Q: What is the target, and where does the binder sit on it?

A: The target is a flavin reductase from Eubacteriales, possibly just one domain of it. The binder, a 112-residue nanobody, is modelled against the end of a helix, a neighbouring strand and nearby loops.

Q: Here is the target sequence: MDNKAYQKMDYALCLLSAAADGKRHGCIVNSFHQVTSSFPPKFTVAVNKDHETCKAIQAAGSFSVTLLGADAPGEIIDLFGYKSGRVTDKFAGRAAETDSNGNPYLKEHMVSRIACKVVDQMEIGSFLLFVGQATEAEVLGDGRVLTLQAYTDRGKATPPTATVYRTVEINGYRCTVCGYVYEGESLPPDFRCPLCHAPAEKFVKIEK

And here is the starting nanobody: EVQLVESGGGLVQAGGSLRLSCVASGITLRDRFLAWYRQPPGNERDWVATILNDRASYADSVKGRFTVSRDNAKNTLYLQMNSLEPEDTATYYCWDREEDIWGQGTLVTVSS

Computed backbone of the complex, before any changes:
Amino acid sequence: MDNKAYQKMDYALCLLSAAADGKRHGCIVNSFHQVTSSFPPKFTVAVNKDHETCKAIQAAGSFSVTLLGADAPGEIIDLFGYKSGRVTDKFAGRAAETDSNGNPYLKEHMVSRIACKVVDQMEIGSFLLFVGQATEAEVLGDGRVLTLQAYTDRGKATPPTATVYRTVEINGYRCTVCGYVYEGESLPPDFRCPLCHAPAEKFVKIEK
Amino acid sequence: EVQLVESGGGLVQAGGSLRLSCVASGITLRDRFLAWYRQPPGNERDWVATILNDRASYADSVKGRFTVSRDNAKNTLYLQMNSLEPEDTATYYCWDREEDIWGQGTLVTVSS
């Protein structure tokens, strides 16, 4: 298995945003993709279940997506690409707009925006995959979209909120028989692999 | 006329259970995005649970204790509340996203 194969994919970088319980949330995603071609189109987006933006979408049933322009300053990604503190409104001091579903978005340095209502969702590990049907769509600029590869080619780190394969940072154990990965600091006593039933002695700690 | 009417609230001791109902008229609940919210006394309205088709989402504070469900034949949304705590004391509302309408609410009081 050559993990470098996953790094050949490229993605538009987007600001995913939603409001719930009187609070505004946003995160940078690379997982916003069109999946149908009929009008109005449907899109998918995957978000980590632990992120406040995911919880806001679960509550509101809607979200806003804005596509970053290739000239977007890195400060937007520094701000929205990491988990926020609970007291920080990342939209404060910015010219935030509100879509017809009540969700925030930014126009500066963006090339397009698409507002969606959630029409389906699926749990995939630590992520939720939302299916959204477009309710608003607007061109915001003439430039090209900022892609993840273009962003990282500038020497920038992949934002933690992006959904890309990472071989580092897995805190866990690998089954030497079948390759199953247990995520955790330590194996429980008498643990057995849920796939092949190998005993805990067959597991090795994943080295960084 | 589109209406949502909640019922099933009341006084219950901590550790107890209640089932709330939200009966819809003027709309069919099938395939709709529906939610339960609650407003504790003197506080803001908080999200509790959402259902879309057969998939549910829950606020962290109620996960594992509350279950949302829908009976399409009765056109009714339910909230099963187990292991109730005094912090669950609130007026509970159902919400329909498509019409953006709320019910009148039903009061749940959980005593120590």
């Amino acid at each position: 298995m050559d993990n470098k194969a996953y790094q050949k994919m490229d993605y538009a970088l987007c600001l995913l945003s939603a409001a719930a319980d009187g609070k505004r949330h946003g995160c940078i995603v690379n997982s916003f993709h069109q999946v149908t071609s009929s009008f109005p189109p449907k899109f998918t987006v995957a978000v980590n279940k632990d992120h406040e933006t995911c919880k806001a979408i679960q509550a509101a049933g809607s979200f806003s997506v804005t596509l970053l322009g290739a000239d977007a300053p890195g400060e937007i990604i520094d701000l929205f690409g990491y988990k926020s503190g609970r007291v920080t409104d990342k939209f404060a001091g910015r010219a935030a707009e509100t879509d017809s579903n009540g969700n925030p978005y930014l126009k500066e340095h963006m090339v397009s925006r698409i507002a969606c209502k959630v029409v389906d969702q699926m749990e995939i590990g630590s992520f939720l995959l939302f299916v959204g049907q477009a309710t608003e769509a607007e061109v915001l600029g003439d430039g090209r979209v900022l892609t993840l590869q273009a962003y990282t080619d500038r020497g920038k780190a992949t934002p933690p909120t992006a959904t890309v394969y990472r071989t580092v940072e897995i805190n866990g154990y690998r089954c030497t028989v079948c390759g199953y990965v247990y995520e955790g600091e330590s194996l429980p006593p008498d643990f057995r692999c849920p796939l092949c039933h190998a005993p805990a002695e067959k597991f090795v700690k994943i080295e960084k | 006329e589109v209406q949502l009417v909640e019922s099933g609230g009341g006084l219950v001791q901590a550790g107890g259970s209640l089932r709330l109902s939200c009966v819809a008229s003027g709309i069919t609940l099938r395939d709709r995005f529906l939610a339960w919210y609650r407003q504790p006394p003197g506080n803001e309205r908080d999200w509790v649970a959402t259902i879309l088709n057969d998939r549910a989402s829950y606020a962290d504070s109620v996960k594992g204790r509350f279950t949302v469900s829908r009976d399409n034949a009765k056109n009714t949304l339910y909230l099963q509340m187990n292991s109730l705590e005094p912090e669950d004391t609130a007026t509970y509302y159902c919400w329909d996203r498509e019409e953006d309408i709320w019910g009148q609410g039903t009061l749940v009081t959980v005593s120590s």

How should I read the results?

A: All structures and binding effects described here are computed predictions, not measurements. Numbering runs sequentially along each chain and follows no antibody scheme. On the target, the helix contributes K55, Q58, A59 and A60, the strand K117 through Q121, and the loops D21 and G61. Each step makes a mutation in the reference, the best nanobody so far, and is compared with it.

Q: Does E98Q, in CDR3, favour or disfavour binding to the target?

A: It is predicted to disfavour binding, so the starting design remains the reference. Neither glutamate nor glutamine makes a steady target contact here, so contacts don't explain the loss. Removing a negative charge near the target's K117 may play a part.

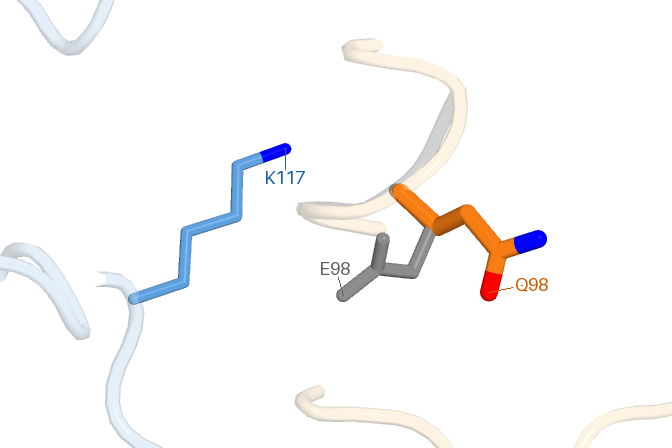
E98Q near target K117, with the old side chain in gray, the new one in orange and the target in blue. These views use one predicted model apiece and draw its polar contacts as dashes; the text counts only contacts that most of the models share.

Q: Does L52F, in CDR2, cost us anything in binding?

A: Yes, predicted binding falls, and leucine stays. L52 rests against V118, V119 and D120 on the target strand, whereas phenylalanine meets only V119 and D120. The larger, rigid ring probably fits this surface less well.

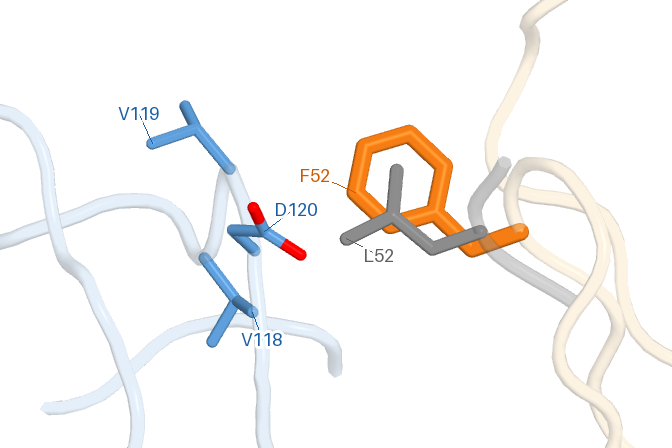
L52F beside target V118, V119 and D120.

Q: Does the E98D variant enhance binding?

A: Yes, it enhances predicted binding and becomes the reference. Where glutamate has no steady partner, aspartate forms a salt bridge with the target's K117. The charge is the same, so the shorter, less flexible side chain presumably holds it in a better place.

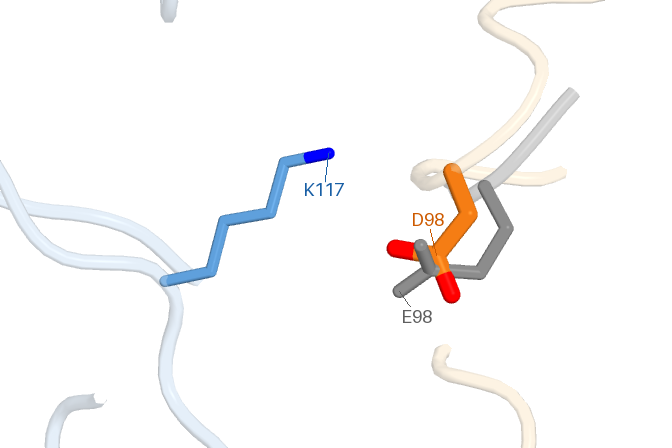
E98D with target K117.

Q: With D98 in place, is L52V worth pursuing?

A: Not for binding, which is predicted to be about the same, so the reference keeps leucine. L52 now touches target V118 and V119, while the smaller valine touches V119 and Q121. Elsewhere, binder F33 gains contact with target V118, and binder N53 meets and hydrogen-bonds to target D120. The target's D21 loses its hydrogen bond to the binder's W47 backbone, but also escapes the like charge of binder D46. These changes may cancel out.

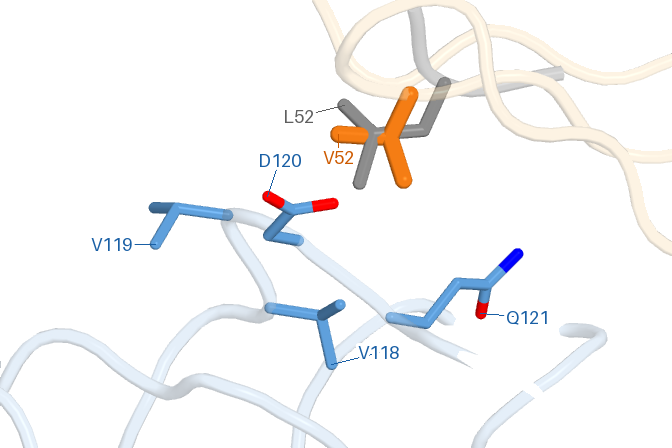
L52V along target V118, V119, D120 and Q121.

Q: Is R97W, in CDR3, favourable or unfavourable for binding?

A: Strongly unfavourable in the prediction, so arginine stays. R97 hydrogen-bonds to the target backbone at G61 and V118 and lies against G61 and K117, linking loop and strand. With tryptophan, the nanobody cannot be placed reliably. A bulky ring probably cannot reproduce arginine's reach and spread of hydrogen-bond donors.

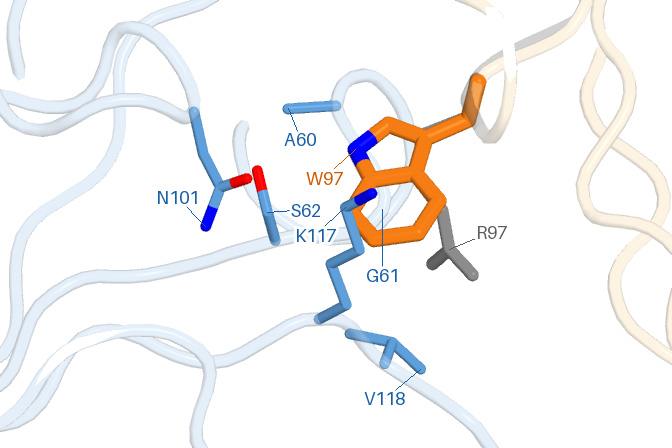
R97W laid onto the earlier design's pose, with target residues including G61, K117 and V118.

Q: Does L52F hurt binding now that the reference carries D98?

A: Yes, it again hurts predicted binding and is dropped. This time phenylalanine keeps leucine's contacts with target V118 and V119 and adds D120, but binder S57 loses its hydrogen bond to target Q121. The ring may be hard to accommodate without disturbing something nearby.

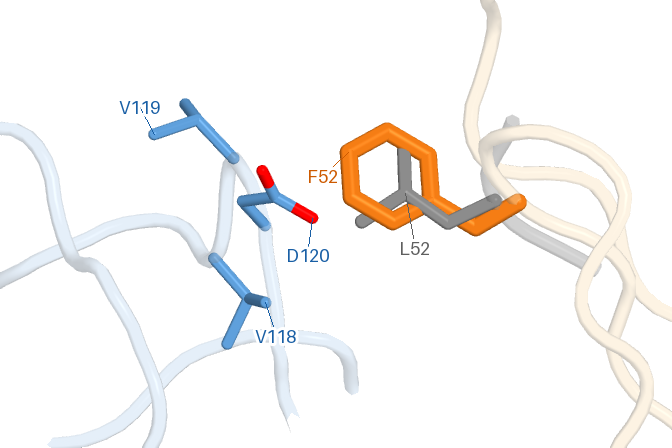
L52F with target V118, V119 and D120.

Q: Comment on whether S57H, in CDR2, favours or disfavours binding.

A: It heavily disfavours computed binding, and serine is retained. S57 hydrogen-bonds to target Q58 and Q121 and sits against Q58. Histidine keeps all of this and adds packing against Q121, while binder T50 gains contact with target A59. The contacts do not account for so large a loss.

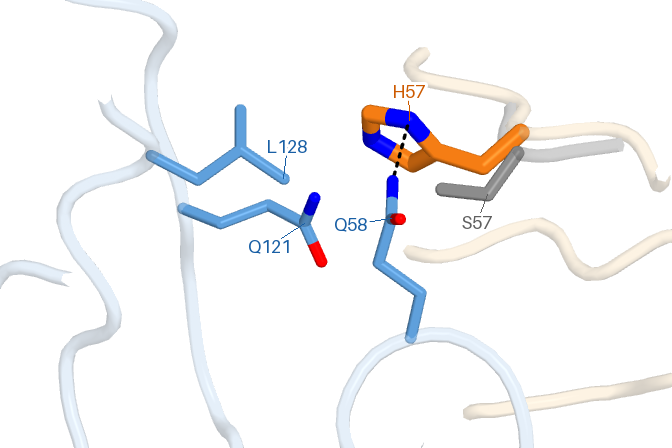
S57H among target Q58, Q121 and L128.

Q: Does T28I, in CDR1, cost us anything?

A: No, modelled binding holds about level, and the reference is unchanged. Neither the polar threonine nor the hydrophobic isoleucine steadily engages the target, which probably explains the indifference. Binder T50 picks up contact with target A59, to no evident benefit.

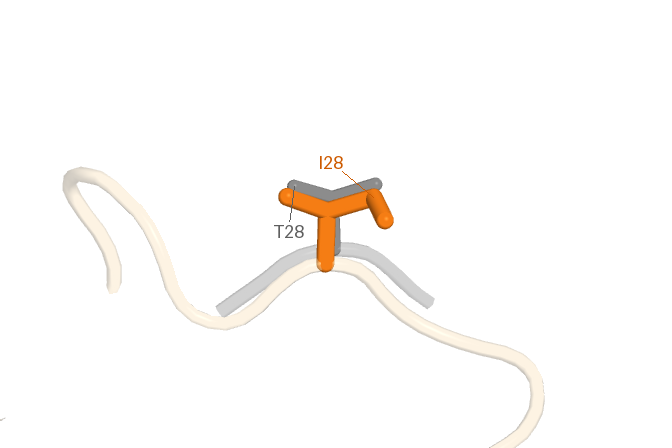
T28I, with no target residue close enough to be drawn.

Q: Does D98W enhance binding?

A: No, it sharply reduces predicted binding, so D98 stays. The acid that pairs with target K117 is gone, and the variant has no trustworthy bound arrangement. Lost charge and added bulk could both contribute.

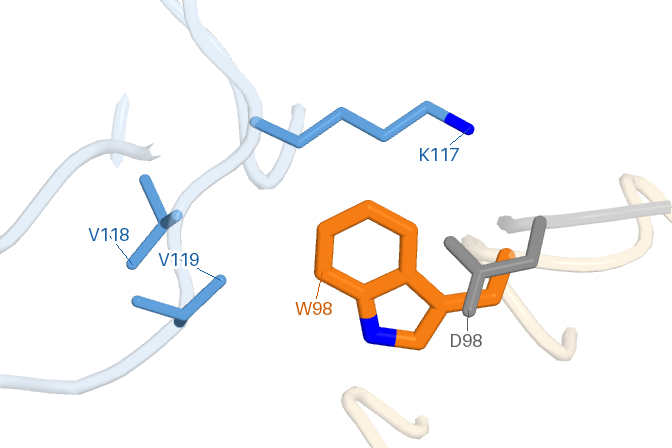
D98W near target K117, V118 and V119.

Q: Is the S57F variant worth pursuing?

A: No, it is expected to bind worse and is set aside. Phenylalanine lies against target Q58, Q121 and L128 but cannot make serine's hydrogen bonds to the glutamines. Binder R55 also loses its salt bridge with target D120. The wider packing apparently fails to make up for these losses.

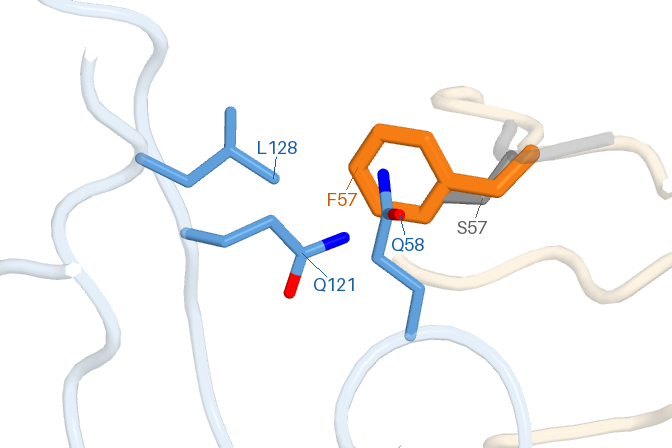
S57F beside target Q58, Q121 and L128.

Q: State whether D98G is favourable or unfavourable.

A: Unfavourable for predicted binding, so aspartate remains. Glycine gives up the salt bridge to target K117 and makes no steady contact of its own. That is the likely cause, and a new contact between binder T50 and target A59 does not offset it.

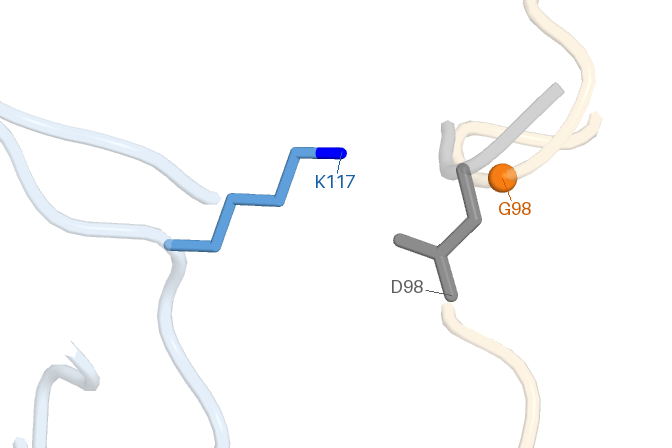
D98G near target K117.

Q: Does R97Q hurt binding?

A: Yes, predicted binding suffers badly, and R97 is kept. The variant's position on the target is too uncertain for its contacts to be read. Glutamine can donate hydrogen bonds, but it is neutral and shorter, and may not span the target backbone from G61 to V118 as arginine does.

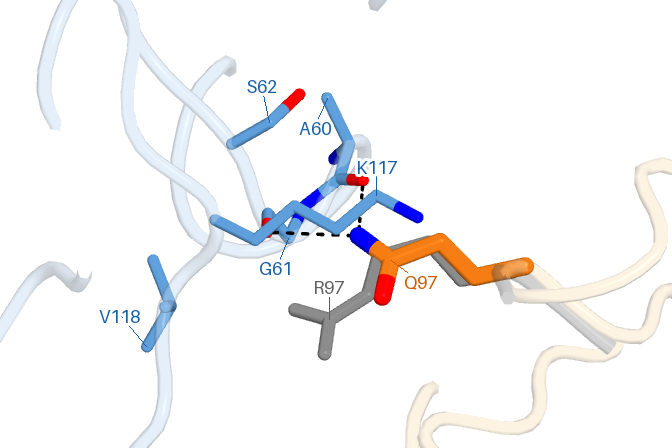
R97Q with target A60, G61, S62, K117 and V118.

Q: Does D98L favour or disfavour binding?

A: It strongly disfavours modelled binding and is not carried forward. Leucine is close to aspartate in shape, but cannot pair with target K117 and finds no other stable partner. Binder N53 gains a hydrogen bond to the target's V119 backbone without rescuing the design. A hydrophobic group seems poorly suited beside this lysine.

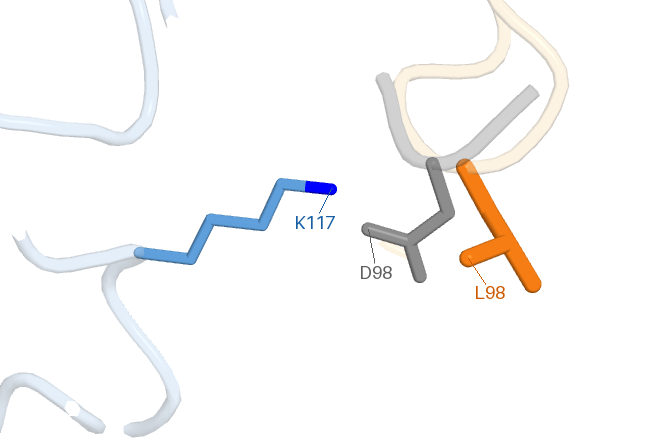
D98L beside target K117.

Q: Is there a binding cost to T50L, in CDR2?

A: Yes, a large predicted one, so threonine stays. T50 hydrogen-bonds to the backbone of Q58 on the target helix, while the leucine variant yields no dependable model of the complex. Leucine lacks the hydroxyl and may also be too big for the space.

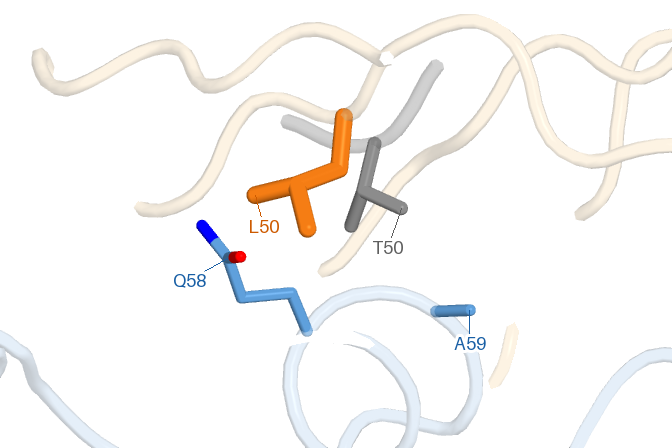
T50L next to target Q58 and A59.

Q: Does the R97L variant enhance binding?

A: No, computed binding is greatly reduced, and the reference stands. How the variant would sit is unresolved. Leucine might mimic some of arginine's packing against target G61 and K117, but its side chain cannot hydrogen-bond to the backbone, which suggests that hydrophobic contact is not enough here.

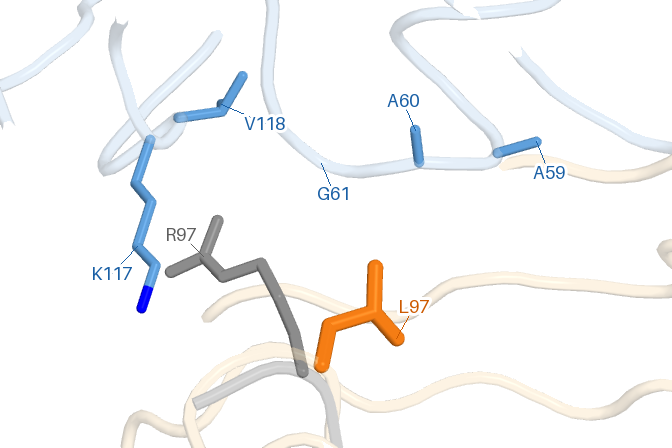
R97L laid onto the earlier design's pose, with target A59, A60, G61, K117 and V118.

Q: Is R97N worth pursuing?

A: No, it is predicted to bind far worse, so arginine again remains. No convincing placement emerges. Asparagine is polar but even shorter than glutamine, and is unlikely to replace arginine's hydrogen bonds to target G61 and V118.

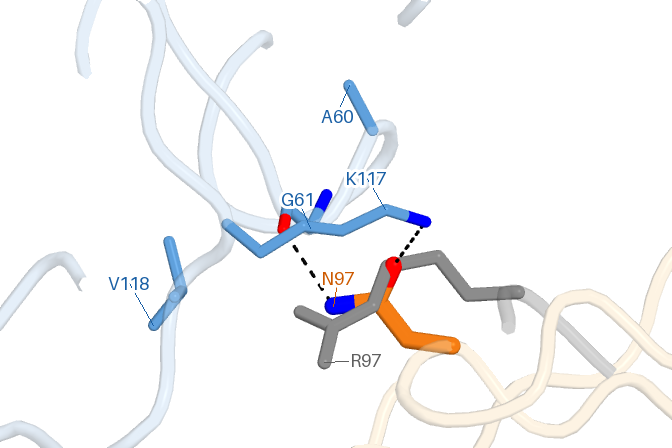
R97N near target A60, G61, K117 and V118.

Q: Is S57M favourable or unfavourable?

A: Unfavourable for modelled binding, and S57 stays. Methionine touches target Q58, Q121 and L128 but forfeits serine's hydrogen bonds. Binder R55 stops packing against target Q121, while binder N53 gains a hydrogen bond to the target's V119 backbone. Since histidine keeps the hydrogen bonds and fares worse still, serine's small size probably matters as well as its polarity.

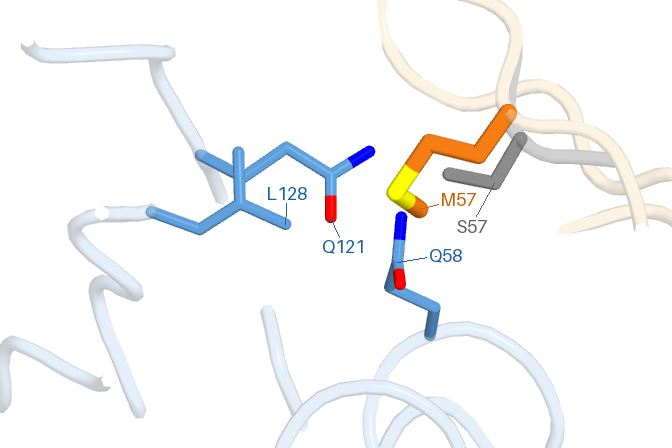
S57M with target Q58, Q121 and L128.

Q: Does A56T, in CDR2, hurt binding?

A: No, it is predicted to help, and the variant becomes the reference. Alanine has no steady target contact, and threonine only grazes the target's Q121, so direct contacts explain little. It may help to position its binder neighbours R55 and S57, though that is conjecture.

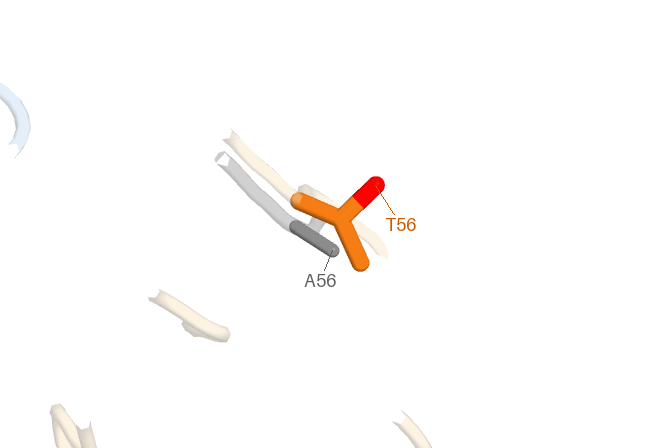
A56T, with no target residue near enough to be shown.

Q: Which design comes out best overall?

A: E98D+A56T. Its predicted binding is far better than that of the starting nanobody, and its interface is modelled with moderate confidence.

Its sequence is: EVQLVESGGGLVQAGGSLRLSCVASGITLRDRFLAWYRQPPGNERDWVATILNDRTSYADSVKGRFTVSRDNAKNTLYLQMNSLEPEDTATYYCWDRDEDIWGQGTLVTVSS

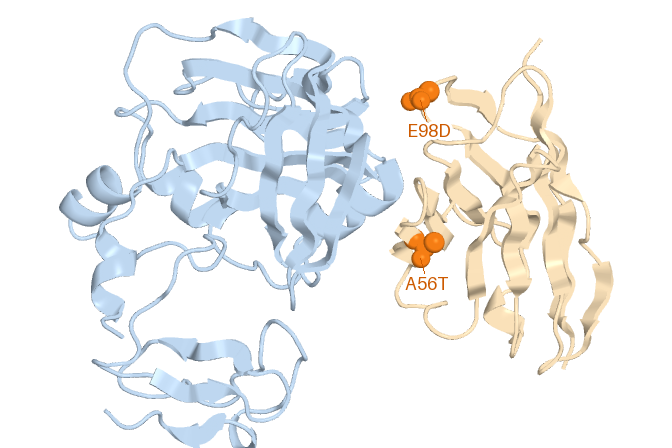
The whole final complex, with the target in pale blue, the binder in pale orange and the E98D+A56T side chains as orange spheres.

Q: What does this target want from a binder?

A: In CDR3, the predictions favour arginine at 97, reaching the target backbone at G61 and V118, and aspartate at 98, pairing with target K117. In CDR2, they favour small hydroxyl-bearing side chains: T50 at the backbone of target Q58, S57 between target Q58 and Q121, and threonine at 56, for less clear reasons. Position 52 suits a modest aliphatic residue, leucine or valine, against the target strand.

Other binder residues support the modelled interface, although no step tests them. F33, Y37, W47 and W95 gather around the target's Q58 to G61 stretch, while binder R55 and D60 form salt bridges with target D120 and K55, respectively.

The predictions argue against replacing R97, removing the negative charge at 98, or putting leucine at 50, phenylalanine at 52 or a large side chain at 57. At this site they favour well-placed charges and compact hydrogen-bonding groups over extra bulk, even when that bulk touches more of the target.